# Interface design of a minibinder for an SMI1/KNR4 family protein

The target is an SMI1/KNR4 family protein from Streptosporangiaceae.

Target sequence: MLLPISEVGWTRDVDPHLARTWGPPPGSPVPELPDDYVFDYDAPQDQDRFGVGDLLPHTLYVSEKVEGSVYLLNPYIVTSGGEWEAWHFDSSYALGATRFRSFWHLMEDAFRRDPY

Starting binder: MSRYAEFLEVKLRAARIALKELGQPDEETIERLFKREYEELSSRPELTDSEKEEIAEVFDELLRKR

The predicted pose of the binder on its target:
């Protein structure tokens, strides 16, 4: 389980190398999200049509990064519980992250996998 | 202070950044979401009474300060 970052900021500012390597070119606009956009968090997560990398520089960077793994918050997707979508980004996933309904669901998953 | 409290602080700071730069979520929405999260944490059986009290104090301080 990763530790919280000491100074939170946008991924494009906090870790510009990550954003350039896996995200769109610097200065790329936030992708438009359809009004009826829905993501099935319970289905297997390969690569979604929305493109996790397109939003990467626009996420909030909330944890340390260890071995390419980091926790991010996506303020452009508010889920049915009223929470921001949360990502466990891992560079070993081919251009993707595991998406969670909230940061809390991400934390519960992380605790279950590595409780210490 | 528990690991949960540390992530609540980071999450609140992230919400304040988004509000300042994107204009969303608004202050009322932020308060509602963090109050709901506090209520959910307070009901968790795996937390001790001491840990719940620490989280409550951090939650109160963060919302009153911001």

All structures and binding outcomes here are computer predictions rather than measurements.

## The first helix

Round 1 combines V10W and I17G in the binder's first helix with L41V in its second. On the target, the original valine touches V8 and V62, the isoleucine V8, W10 and L60, and the leucine W104. Predicted binding is greatly reduced, and the starting sequence remains the working design. No reliable complex emerges; crowding by tryptophan and lost hydrophobic surface are plausible but inseparable causes.

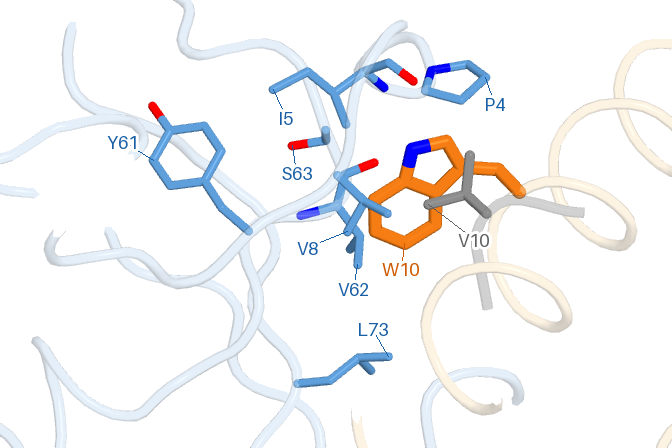
V10W overlaid on the earlier pose, with the old side chain in gray, the new in orange, and target P4, I5, V8, Y61, V62, S63 and L73 in blue. Each close-up shows one of several predicted models, with close polar atoms joined by dashes; the discussion ignores those that don't recur across predictions.

Round 2 introduces L8F where the leucine has no consistent target contact. The variant is predicted to bind far better and becomes the working design. The phenylalanine lies against target W104, probably because its broad ring reaches an aromatic surface that leucine cannot. Binder R3 also gains contacts with target F111 and the D114 backbone, while binder Y4 shifts from target W104 to M107.

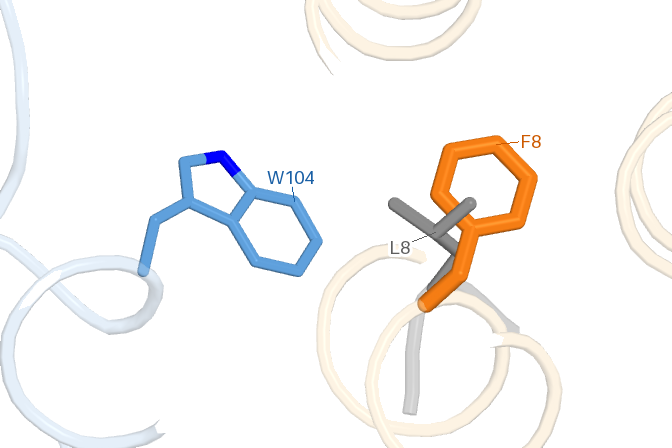
L8F beside target W104.

In round 3, K11L replaces a lysine that forms a salt bridge with target E83 and rests against F103 and W104. This is computed to be highly unfavorable and is discarded. The leucine touches target L73 and F103, and binder R3 loses its newly gained contacts. In this setting, hydrophobic contact apparently fails to compensate for the lost interactions.

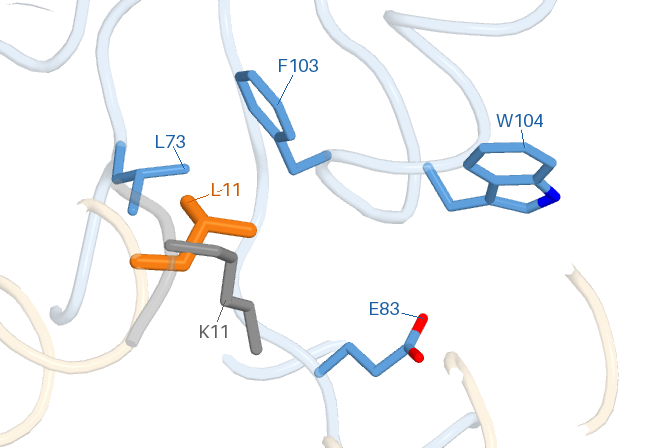
K11L with target L73, E83, F103 and W104.

## The second helix

Round 4 tests E40R, at a glutamate that only grazes target W104. The replacement is predicted to weaken binding greatly and is dropped. The arginine forms a salt bridge with target E83, but binder R3 and F7 leave target F111, and the bond to the target's D114 backbone disappears. These distant losses may outweigh the new charge pair.

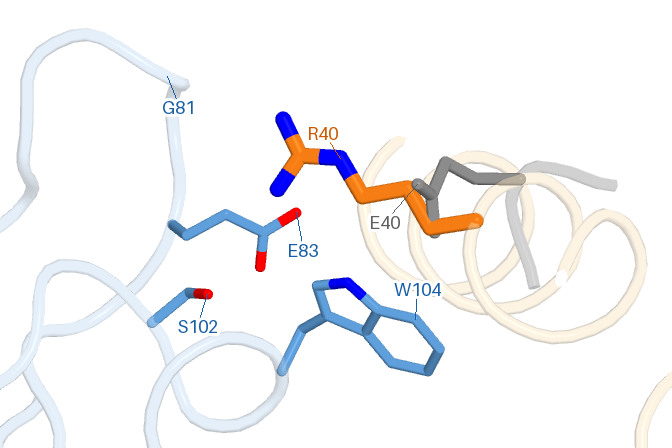
E40R with target G81, E83, S102 and W104.

Round 5 makes E37Q, altering a glutamate that hydrogen-bonds to target W104 while lying near the similarly charged E83. Predicted binding is reduced, so the glutamate stays. The glutamine bonds to target E83 instead, and the binder's contacts with target F111 and D114 again lapse. The tryptophan hydrogen bond may be worth more than relief of the repulsion.

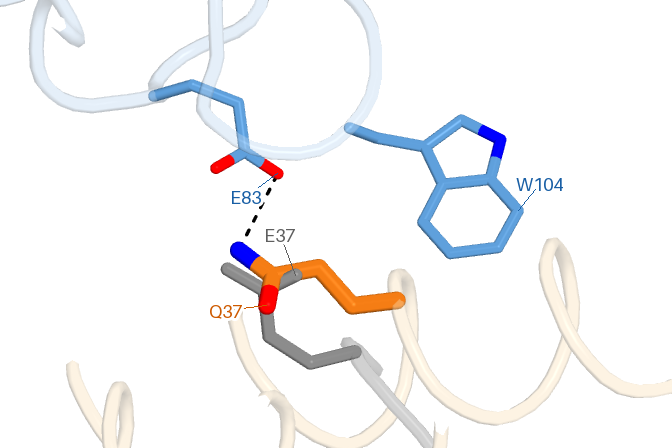
E37Q with target E83 and W104.

## The middle of the first helix

Round 6 applies I17F to the isoleucine lying against target V8, W10 and L60. The variant is predicted to bind worse and is set aside. The ring retains target W10 and L60 but exchanges V8 for G9, suggesting that a compact, branched side chain fits this patch more closely.

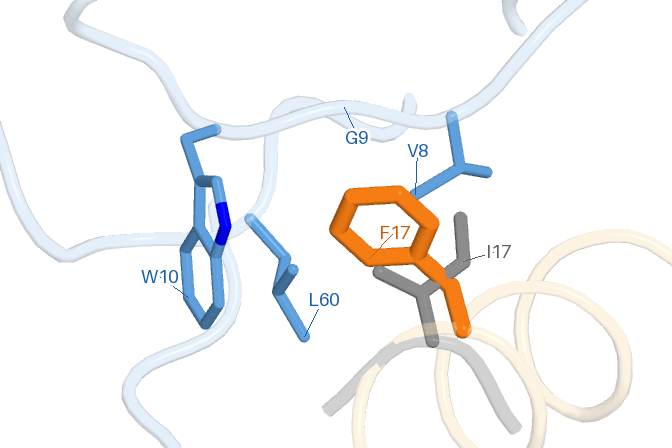
I17F with target V8, G9, W10 and L60.

Round 7 combines V10L, A15L and A18W. Binder V10 touches target P4, V8, V62 and F103; both alanines touch target W84, and binder A18 also meets target W10 and P75. The set is predicted to be severely damaging and is not retained. The binder cannot be placed reliably, perhaps because the added bulk overfills the interface, though no single replacement can be blamed.

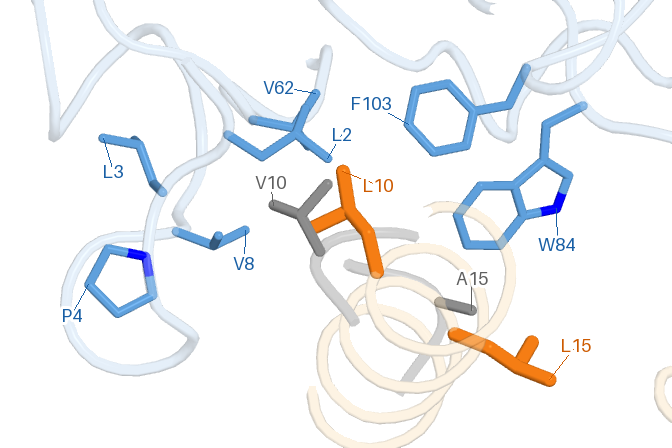
V10L and A15L with target L2, L3, P4, V8, V62, W84 and F103.

In round 8, I17R again replaces the isoleucine that contacts target V8, W10 and L60. Predicted binding is sharply reduced, and the isoleucine is kept. There is no dependable structure to inspect, but burying a long, charged side chain in this nonpolar patch is likely to be costly.

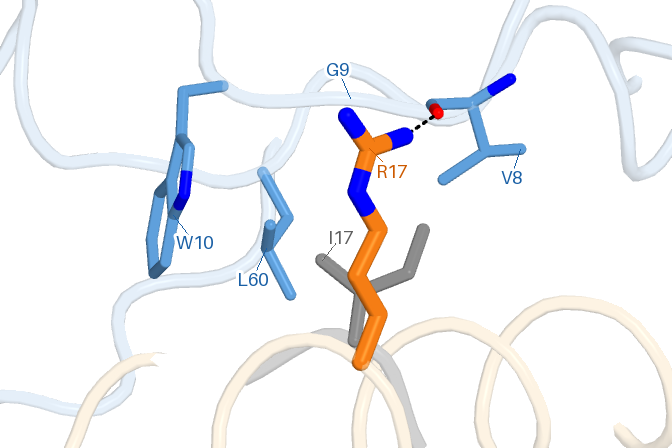
I17R with target V8, G9, W10 and L60.

Round 9 uses K11E to reverse the charge of the lysine that pairs with target E83 and touches F103 and W104. The change is computed to be unfavorable and is not adopted. Of those partners, the glutamate keeps only F103. Losing the salt bridge may contribute, but charge alone does not explain why glutamate costs less than leucine did.

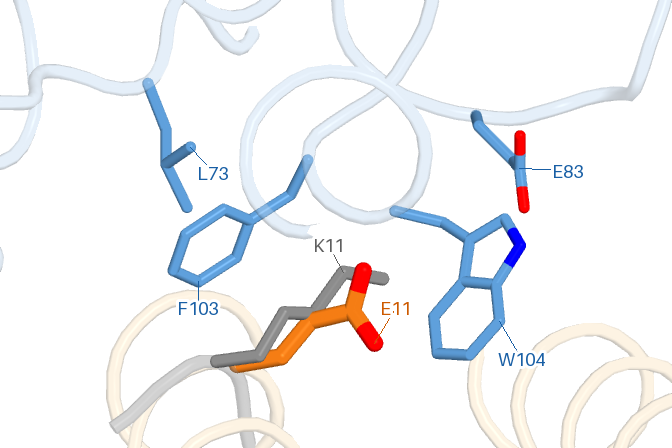
K11E with target L73, E83, F103 and W104.

Round 10 introduces A15I at an alanine facing target W84. Predicted binding is improved, and A15I joins L8F in the working design. The isoleucine has the same partner, with no contact changes elsewhere, so it may simply cover the tryptophan ring more fully than a methyl group does.

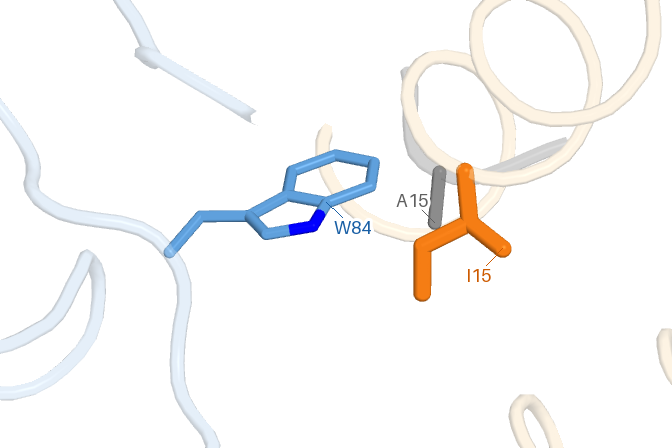
A15I beside target W84.

## The amino terminus and helix center

Round 11 brings together R3Q, Y4L and K11F. Binder R3 touches target M1 and F111 and bonds to the backbone of D114 and Y116. Binder Y4 meets target M107 and F111, while the lysine engages target E83, F103 and W104. The variant is predicted to bind far worse and is discarded. No trustworthy complex results; lost polar and aromatic contacts could both contribute.

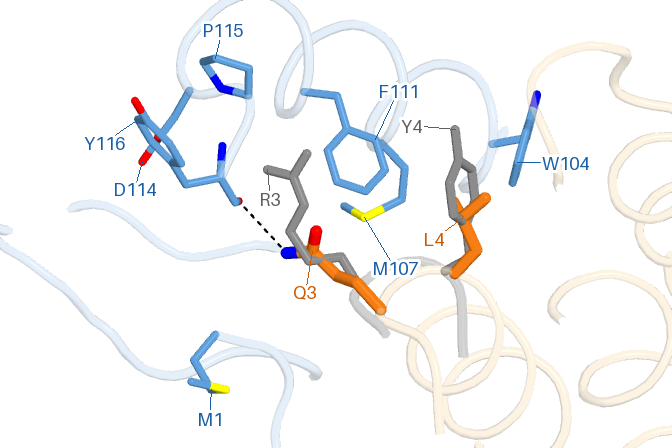
R3Q and Y4L with target M1, W104, M107, F111, D114, P115 and Y116.

Round 12 repeats K11L, now alongside A15I, at the lysine contacting target E83, F103 and W104. It is predicted to weaken binding and is not kept. Leucine here touches only target W104, and binder Y4 and F7 lose target F111. As before, the cost may reflect both the missing salt bridge and disturbance near the binder's amino terminus.

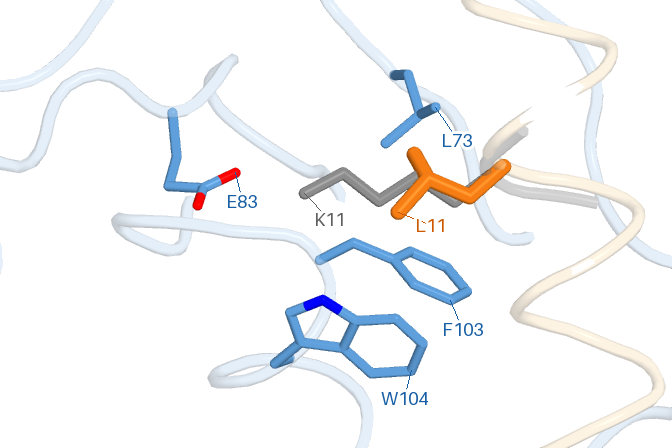
K11L among target L73, E83, F103 and W104.

Round 13 combines R3H, Y4G and A14E. The original arginine and tyrosine together contact target M1, M107, F111, D114 and Y116, and the alanine faces target L60. The combination is computed to be strongly unfavorable, leaving the working design as it was. The binder's placement is uncertain. Glycine could loosen the helix, and glutamate would put charge against a nonpolar surface, but neither effect is isolated.

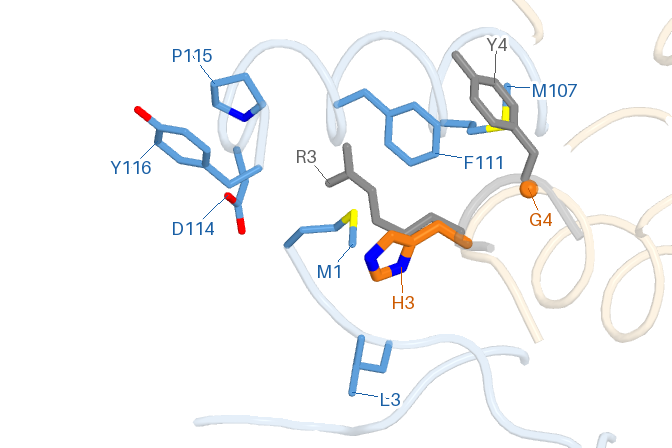
R3H and Y4G overlaid on the earlier pose, with target M1, L3, M107, F111, D114, P115 and Y116.

## The surroundings of target E83 and the interface rim

Round 14 tests K11R, L22M and R44M. The lysine contacts target E83, F103 and W104, the leucine touches target P75 and Y76, and the arginine, in a binder loop, pairs with target E108. Predicted binding is greatly reduced, and the set is dropped. Removing the loop's salt bridge is one possible cause, but without a credible complex the effects remain unresolved.

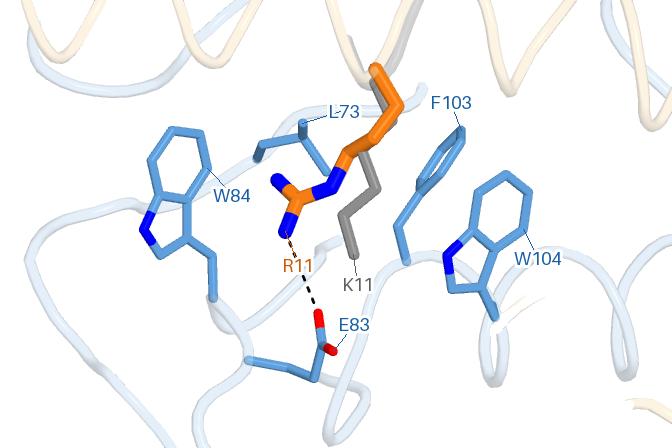
K11R with target L73, E83, W84, F103 and W104.

Round 15 revisits E37Q with A15I present, the glutamate still bonding to target W104 near E83. The replacement is predicted to be very damaging and is rejected. This time glutamine merely brushes target E83. Both tests lose the hydrogen bond to target W104, supporting the inference that it helps seat the binder.

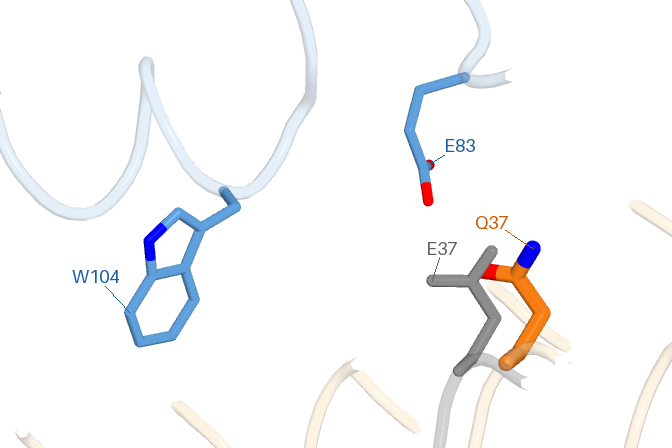
E37Q beside target E83 and W104.

Round 16 combines K11L, L22M and L62Q. The lysine engages target E83, F103 and W104, binder L22 touches target P75 and Y76, and binder L62, in the third helix, has no stable target contact. The variant is predicted to bind better and becomes the working design. Binder L11 now touches both target F103 and W104, the methionine keeps its predecessor's partners, and the glutamine just reaches target I5. Binder F7 and V10 gain target L2, and binder E9 gains target I5, as some contacts with target M1 and P4 disappear. Since K11L alone is predicted to be unfavorable, one or both companions probably compensate, perhaps by reseating the first helix.

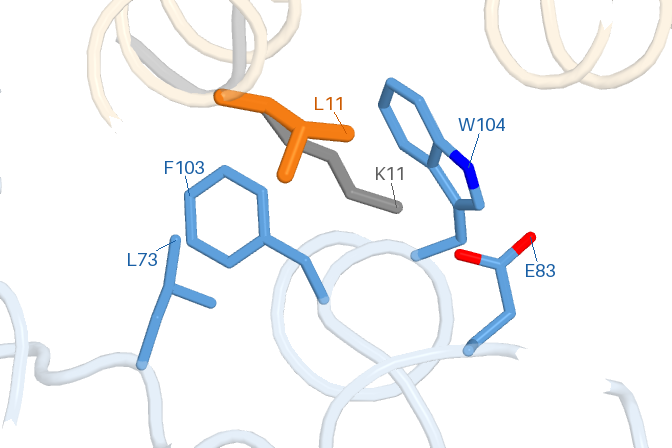
K11L with target L73, E83, F103 and W104.

## The complete interface

The best design carries L8F, K11L, A15I, L22M and L62Q, and is predicted to bind far better than the starting binder, with a confidently modelled interface.

Final binder: MSRYAEFFEVLLRAIRIALKEMGQPDEETIERLFKREYEELSSRPELTDSEKEEIAEVFDEQLRKR

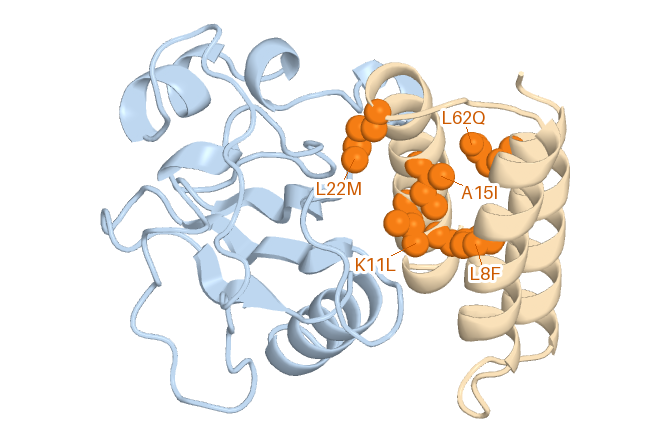
The final complex, with the target in pale blue, the binder in pale orange and side chains differing from the start as orange spheres.

The predictions favor a largely hydrophobic face on the binder's first helix. The clearest preferences are phenylalanine at position 8 against target W104, isoleucine at 15 against target W84, and isoleucine at 17 against target V8, W10 and L60. Binder R3, Y4 and F7 cover target F111, and many variants with reduced predicted binding disturb these contacts. In the second helix, the predictions favor glutamate at 37, bonded to target W104 despite the nearby negative charge, and glutamate over arginine at 40.

Binder position 11 depends on context: lysine is preferred to either single replacement, and leucine is accommodated only in the variant with L22M and L62Q. The predictions argue against phenylalanine or arginine at 17 and glutamine at 37. More tentatively, because the evidence comes from combined replacements, they favor keeping binder V10, A14 and A18 small and nonpolar, and preserving the salt bridge from binder R44 to target E108.